Our target is a SiaC family regulatory phosphoprotein domain-containing protein from unclassified Bacteroidota, or possibly one domain of it. The site is mostly helical: a hydrophobic patch, with serine, threonine and basic side chains along one helix and a run of acidic ones along another.

Here is the target: MENFEIIAKPGSHFKPSVKLVADTGECEIDGESYIEETAQFYQPIYDWLVEYMKTKKPLLFNFKLSYVNTSSSKHILFILRLLKQYSEDGNNVITNWFIEKGDMDTVEDVEDYMIITGLKIKIIKV

And here is the starting design, a 64-residue minibinder: MSREDRRRARRYAAQIPAFERILARFLRFFAKPPKRISPEAIEAAEFFLELYRRVLEEYRRLRQ

Modelled complex:
């Protein structure tokens, strides 16, 4: 399977950058998600993850999202549910969320996502 | 109530306030005078509301 990548222009505030690496299972989403047509943006990420998960290889997902609008929140939850299911199937999953020091709103959101999904997420303050 | 039922009830009880906090943030977003609310924002709110409703129903069922 091939890698998947979206490179956001520097200073873009609408779409985050995405990098999904097939050889290593290292995945990253970086920036802010202000997208209005969020299903179109997130669908290829879902499709890639579903295909990768057939390999049963280790998966590392790094969230570097500093803002997630209301419409994107549903898709973030879907991704977290996929990661939780993969872990429950016996596979190795590591999920990190990088949060700027002092950003308590994001901390609260991530803690609530952990409670709702049961997925362990490591909060890394930067 | 069985041990498994008690464990499930505790998991649902923990989820209730987490959903309420997320929904409260959505309510603050919708309460501002927005330029336009996208259909996908409405769908996301409806999705979280439906999940919350199901958690409440399952919690109530286990308490019977």
């Amino acid at each position: 399977m091939e890698n998947f990548e979206i490179i956001a222009k520097p200073g873009s505030h609408f779409k985050p950058s995405v990098k999904l690496v097939a050889d290593t299972g290292e995945c990253e989403i970086d920036g802010e998600s202000y997208i209005e047509e969020t299903a179109q943006f997130y669908q290829p990420i879902y499709d890639w993850l579903v295909e990768y998960m057939k390999t049963k290889k280790p998966l590392l997902f790094n969230f570097k999202l500093s803002y997630v609008n209301t419409s994107s929140s549903k898709h973030i939850l879907f991704i977290l549910r996929l990661l939780k299911q993969y872990s429950e199937d016996g596979n190795n999953v590591i999920t990190n969320w990088f949060i700027e020091k002092g950003d308590m709103d994001t901390v609260e959101d991530v803690e609530d996502y952990m409670i709702i999904t049961g997925l362990k997420i490591k909060i890394i303050k930067v | 109530m069985s041990r498994e039922d008690r464990r499930r009830a505790r998991r649902y009880a923990a989820q209730i306030p987490a959903f309420e906090r997320i929904l409260a943030r959505f309510l603050r977003f919708f309460a501002k005078p927005p330029k336009r609310i996208s259909p996908e924002a409405i769908e996301a709110a409806e999705f979280f509301l439906e999940l919350y409703r199901r958690v409440l129903e399952e919690y109530r069922r286990l308490r019977q």

Every structure and binding effect that follows is computed and would need confirming by experiment.

The binder lays two helices across the site. We compare each mutant with the current lead, the best design so far, which for now is the starting design.

We begin with Gln15→Ile in the binder's first helix, where glutamine rests against the target's Ile115. Predicted engagement of the target wanes sharply. No reliable bound arrangement emerges, so there are no new contacts to explain the loss. Perhaps this spot suits glutamine's slender, flexible shape better than a branched one.

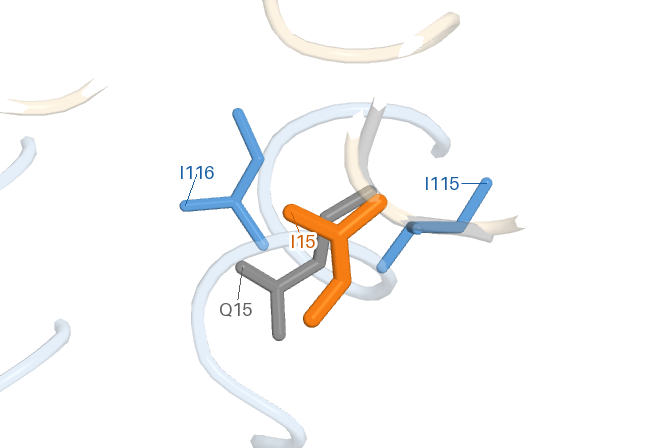
Gln15→Ile, with the old side chain gray, the new one orange, and the target's Ile115 and Ile116 blue. Throughout, dashed lines are the polar contacts of just the one model drawn; the text counts only contacts that most of the models share.

Now take Ala44→Asp in the second helix, where alanine's methyl group meets the target's Thr70 and Ser71. With this replacement, the complex is expected to form far less readily. Again the binder cannot be placed with confidence. A larger, charged group may be hard to accommodate so close to the target.

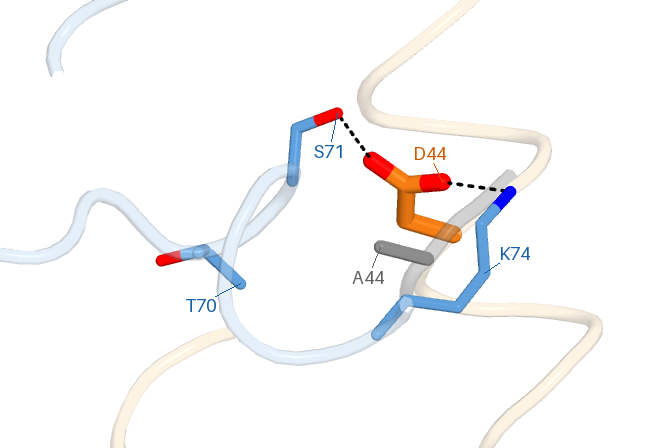
Ala44→Asp beside the target's Thr70, Ser71 and Lys74.

Lys32→Glu reverses a charge in the binder's loop, at a residue with no lasting target contact. The prediction: likely a better binder than the current lead, so Glu32 is carried forward. It makes no steady contact either, but the interface shifts. The binder's Phe30 reaches target Thr70, its Glu43 forms a salt bridge with target Lys74, and its Phe48 meets target Tyr113, while its Ala18 and Glu40 give up some contacts. The benefit seems indirect, perhaps through loop shape or overall charge.

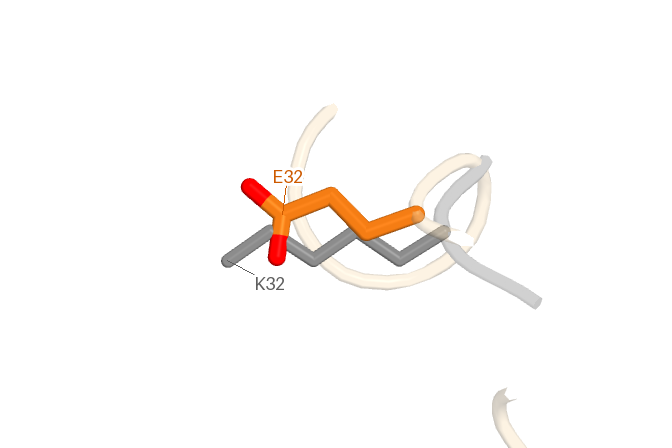
Lys32→Glu, with no target residue near enough to draw.

The next mutant combines Gln15→Trp and Phe48→Trp. In the current lead, the glutamine touches target Ile115 and Ile116, and the phenylalanine, on the second helix, lies among target Ser73, Lys74, Leu77 and Tyr113. Modelled engagement falls steeply. Yet Trp15 keeps its neighbours and hydrogen-bonds to the backbone of Ile115, and Trp48 hydrogen-bonds to Ser73, trading Lys74 for Ile116. Elsewhere, binder Leu51 leaves target Arg81. The bulky rings may disturb the fit despite the added hydrogen bonds, though we cannot blame either alone.

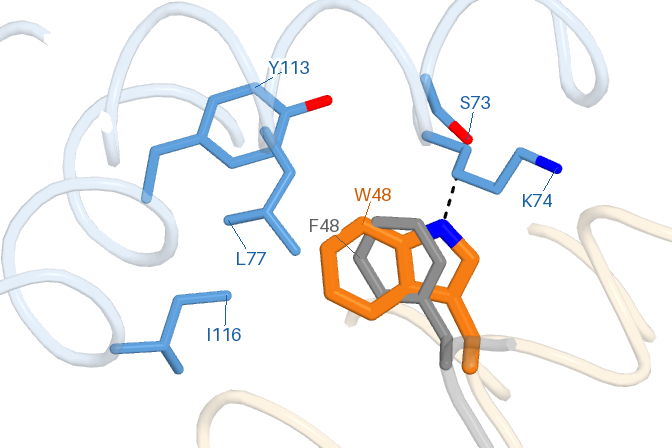
Phe48→Trp among the target's Ser73, Lys74, Leu77, Tyr113 and Ile116.

What about Phe26→His? This first-helix ring lies against the target's Thr70 and Ser73. If the binder takes histidine here, its complex is predicted to form less readily. Histidine hydrogen-bonds to Thr70 but loses Ser73, and among other shifts, binder Ala41 leaves Thr70. A smaller, polar ring probably covers this surface less well.

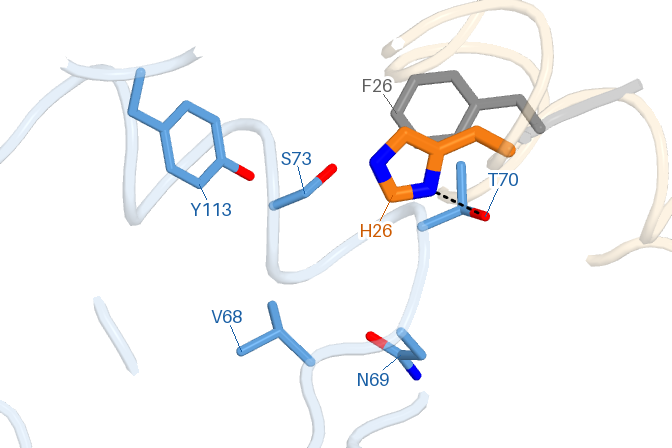
Phe26→His near the target's Thr70, Ser73 and Tyr113.

Ala41→Ser adds a hydroxyl to a second-helix residue that also touches target Thr70. The computed verdict: likely on par with the current lead, which therefore keeps its alanine. Serine holds the same contact, suggesting that there is room for a hydroxyl but little to gain from it.

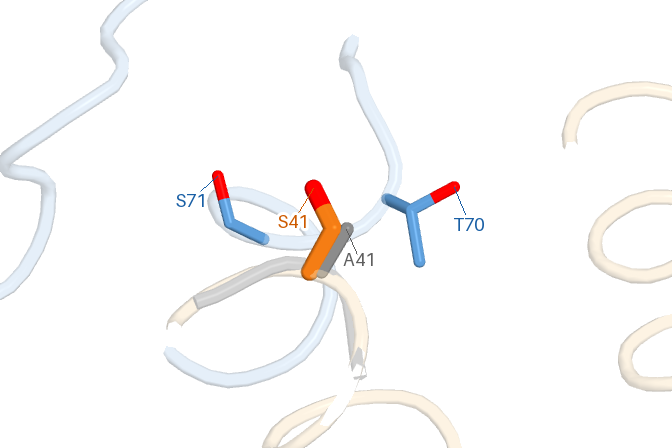
Ala41→Ser beside the target's Thr70 and Ser71.

Now we pair Gln15→Asn with Ala41→Leu, shortening the side chain on target Ile115 and Ile116 and enlarging the one on target Thr70. Engagement is predicted to weaken greatly, and no dependable complex appears. Asparagine may fall short, or leucine may crowd the threonine; this mutant cannot tell us which.

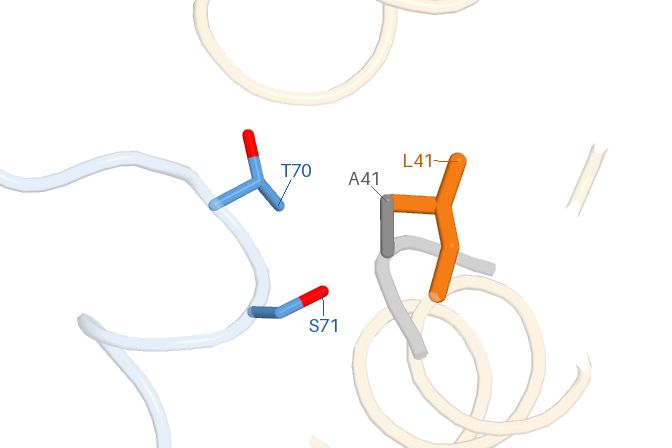
Ala41→Leu beside the target's Thr70 and Ser71.

Phe19→Met and Phe48→Leu change one ring on each binder helix. The first touches target Ile116, and the second occupies the patch around target Leu77. With both replacements, the complex is expected to form much less readily. The binder's placement becomes uncertain. Broad aromatic faces may supply packing that these side chains cannot, although the two effects are not separated.

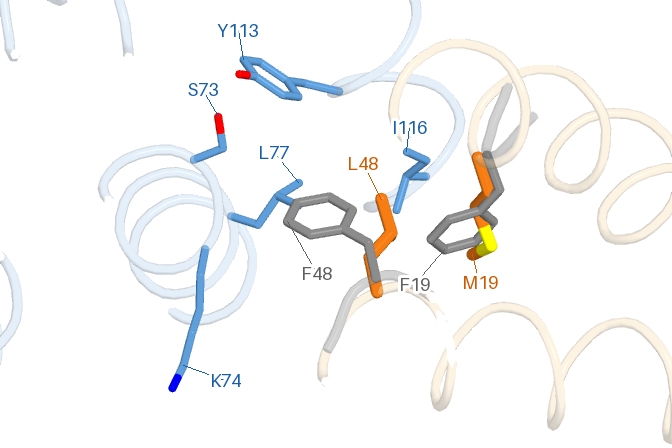
Phe48→Leu and Phe19→Met with the target's Ser73, Lys74, Leu77, Tyr113 and Ile116.

Consider Leu51→Glu, on the second helix, where leucine leans against the target's Arg81. The prediction: likely a better binder than the current lead, and Glu51 joins Glu32. The glutamate forms a salt bridge with Arg81. Meanwhile, binder Ala18 regains target Ile116, and binder Phe48 loses target Tyr113. The probable gain comes from giving a positive side chain a negative partner in place of a hydrocarbon.

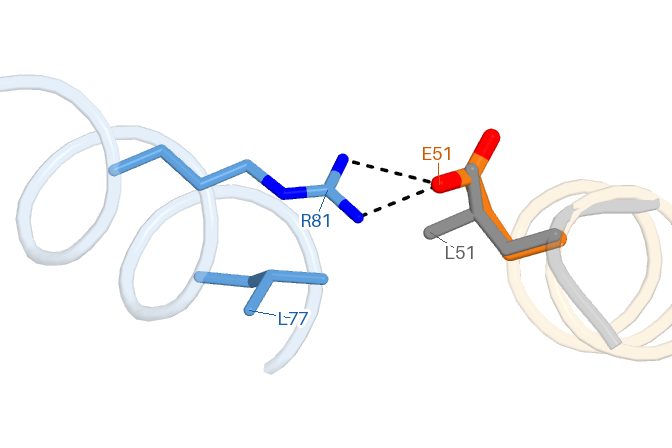
Leu51→Glu with the target's Leu77 and Arg81.

Back on the first helix, Arg25→Lys comes with Phe29→Val. The arginine forms salt bridges with target Asp109 and Asp112, while the phenylalanine only grazes target Thr70. Predicted engagement intensifies, and both replacements enter the current lead. Lys25 pairs with target Glu108 and Asp109, and Val29 remains at the fringe of Thr70. Lysine may sit more comfortably along this acidic stretch, but the credit belongs to the pair.

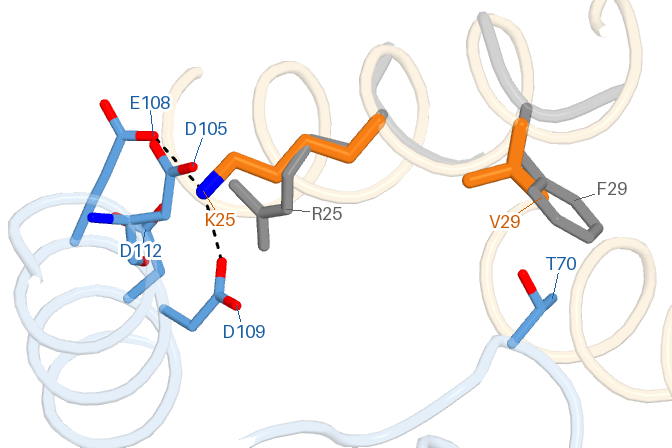
Arg25→Lys and Phe29→Val with the target's Thr70, Glu108, Asp109 and Asp112.

Arg3→Glu reverses a charge near the start of the first helix, where arginine has no regular partner on the target. The complex is predicted to form about as readily, and the current lead stands. Glutamate finds no partner either, so making the binder more negative does not seem sufficient in itself.

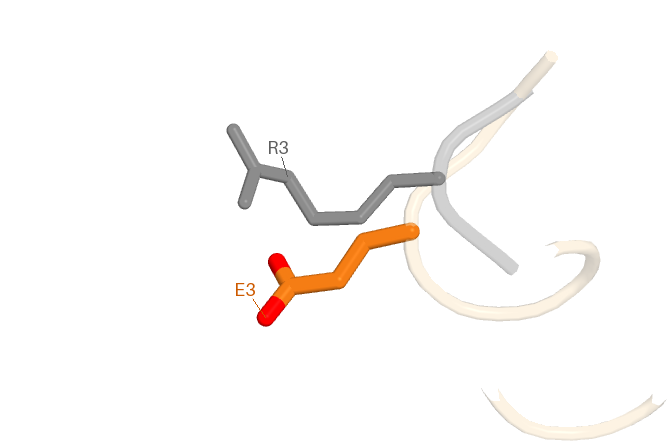
Arg3→Glu, with no target residue close enough to show.

We return to Gln15→Ile, now in a binder whose glutamine touches both target Ile115 and Ile116. The computed verdict: likely a poorer binder than the current lead. This time there is a complex to inspect. Isoleucine keeps both neighbours, and binder Arg11 even gains a hydrogen bond to the backbone of Ile116, so the contacts do not explain the decline.

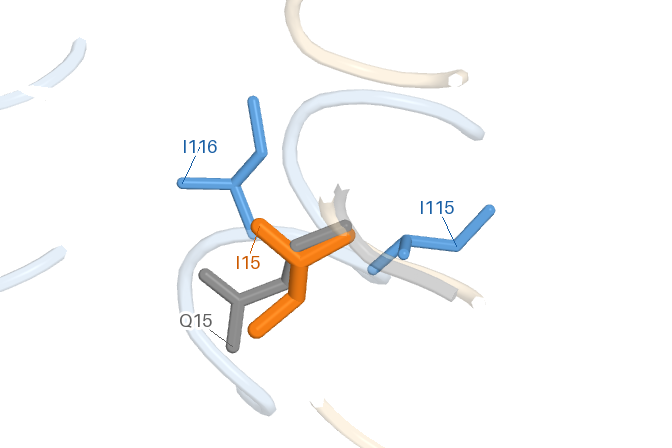
Gln15→Ile against the target's Ile115 and Ile116.

Ala44→Asp also comes round again, with alanine still against target Thr70 and Ser71. Modelled engagement wanes. Aspartate hydrogen-bonds to Ser71 and forms a salt bridge with target Lys74, but leaves Thr70. On the other binder helix, Ala18 loses target Ile115, and Ile22 loses target Asp112 and Tyr113. Making room for aspartate apparently shifts the binder, costing more than the new bonds return.

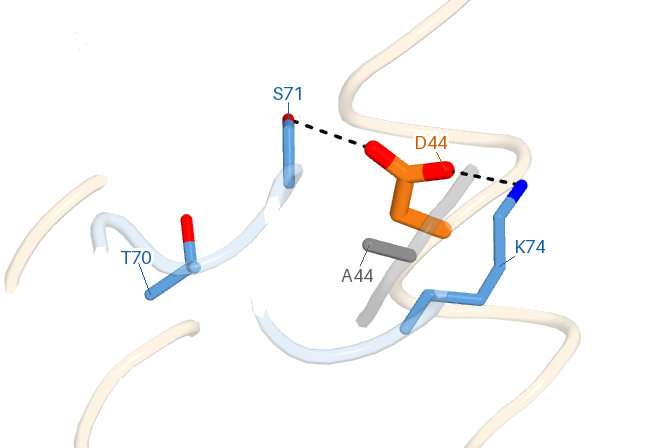
Ala44→Asp with the target's Thr70, Ser71 and Lys74.

Suppose Ala44→Asp, at that same contact with Thr70 and Ser71, is joined by Gln64→Asn at the binder's tail, which has no stable hold on the target. The complex is expected to form less readily than with the current lead. Asn64 stays free, and aspartate's bonds and the first-helix losses recur, pointing to position 44 as the cause.

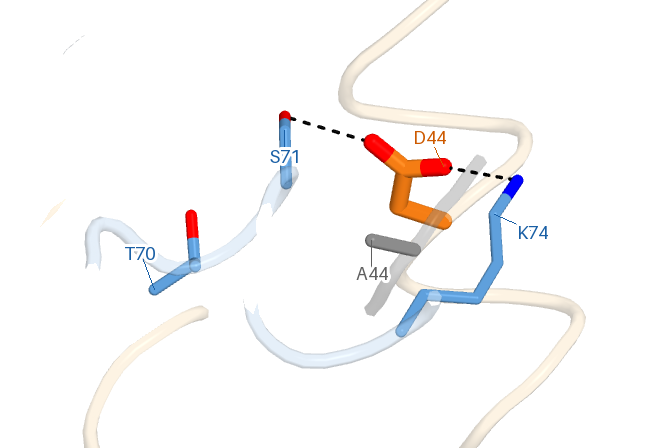
Ala44→Asp near the target's Thr70, Ser71 and Lys74.

Another mutant puts Gln15→Ile and Ala44→Asp together, changing the contacts with target Ile115 and Ile116 and with target Thr70 and Ser71. The prediction: likely a far poorer binder than the current lead. Aspartate makes its familiar bonds, but Ile15 now only brushes its neighbours. Binder Arg21, Phe26 and Phe30 lose their packing against target Glu108, Ser73 and Thr70, respectively. The two penalties seem to compound.

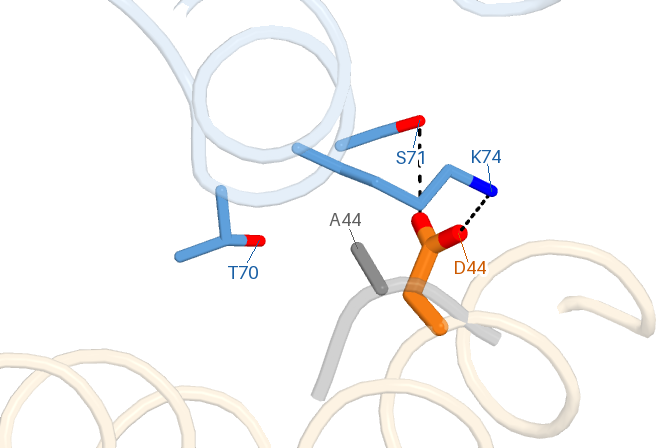
Ala44→Asp alongside the target's Thr70, Ser71 and Lys74.

Ala18→Leu and Ala44→Leu enlarge an alanine on each helix. The first nestles among target Asp112, Ile115 and Ile116, and the second against target Thr70 and Ser71. Computed engagement drops dramatically, leaving no trustworthy bound structure. One or both leucines probably hold the helices away from the surface.

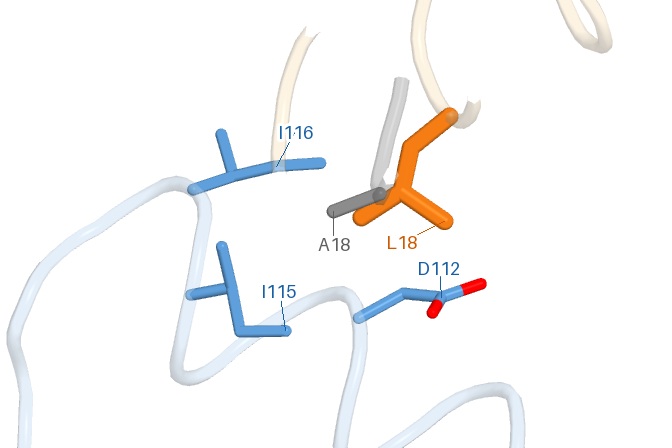
Ala18→Leu among the target's Asp112, Ile115 and Ile116.

Now Phe19→Leu, where the first-helix ring touches target Ile116. With leucine here, the complex is predicted to form less readily. The Ile116 contact survives, but binder Ile22, Lys25 and Phe26 lose target Asp112, Glu108 and Ser73, respectively. The ring may help to seat the whole helix.

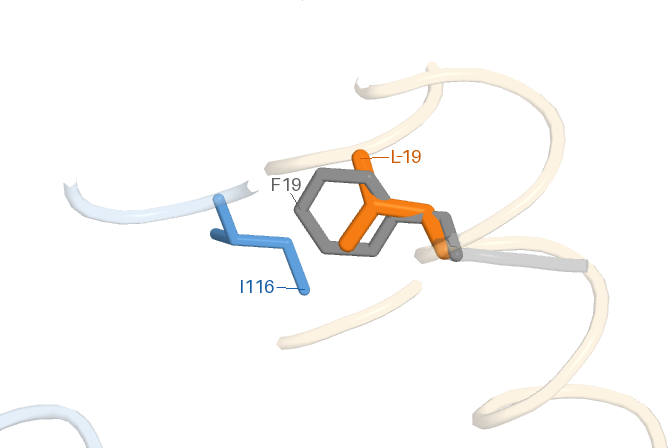
Phe19→Leu beside the target's Ile116.

The best design overall therefore carries Arg25→Lys, Phe29→Val, Lys32→Glu and Leu51→Glu. It is predicted to bind far better than the starting design, with a confidently modelled interface.

Its sequence is: MSREDRRRARRYAAQIPAFERILAKFLRVFAEPPKRISPEAIEAAEFFLEEYRRVLEEYRRLRQ

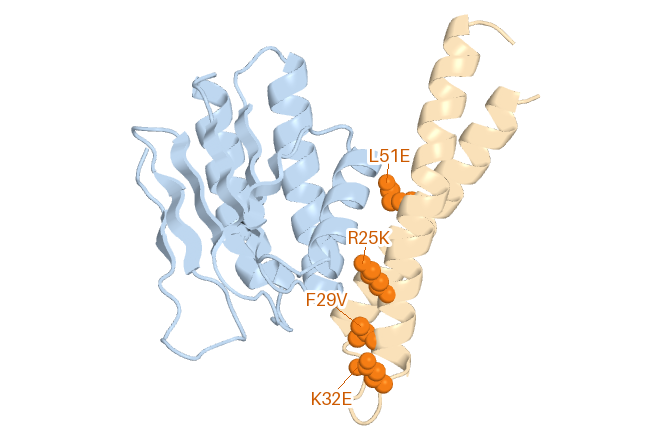
The whole final complex, with the target pale blue, the binder pale orange, and side chains that differ from the start as orange spheres.

So what does this target want? The predictions favor a hydrophobic centre. On the binder, that means Phe19 against target Ile116, Phe26 against Thr70 and Ser73, and probably Phe48 against Leu77, although Phe48 changes only in combinations. Binder Ile22, Phe30 and Phe47 extend this packing and Glu40 hydrogen-bonds to target Thr38, but none of these is tested by replacement. Where the helices come close to the target, the predictions favor small residues: alanine at binder position 44, alanine or serine at 41, and probably alanine at 18. At 15, they favor glutamine.

Around that centre, they favor complementary charges, with binder Glu51 facing target Arg81, and binder Arg21 and Lys25 facing target Glu108, Asp109 and Asp112. Lys25 earns its place together with Val29, and Glu32 appears to help indirectly from the loop. What they discourage is isoleucine at 15, added bulk at the close approaches, smaller substitutes for the central rings, and polar bonds gained at the expense of packing elsewhere.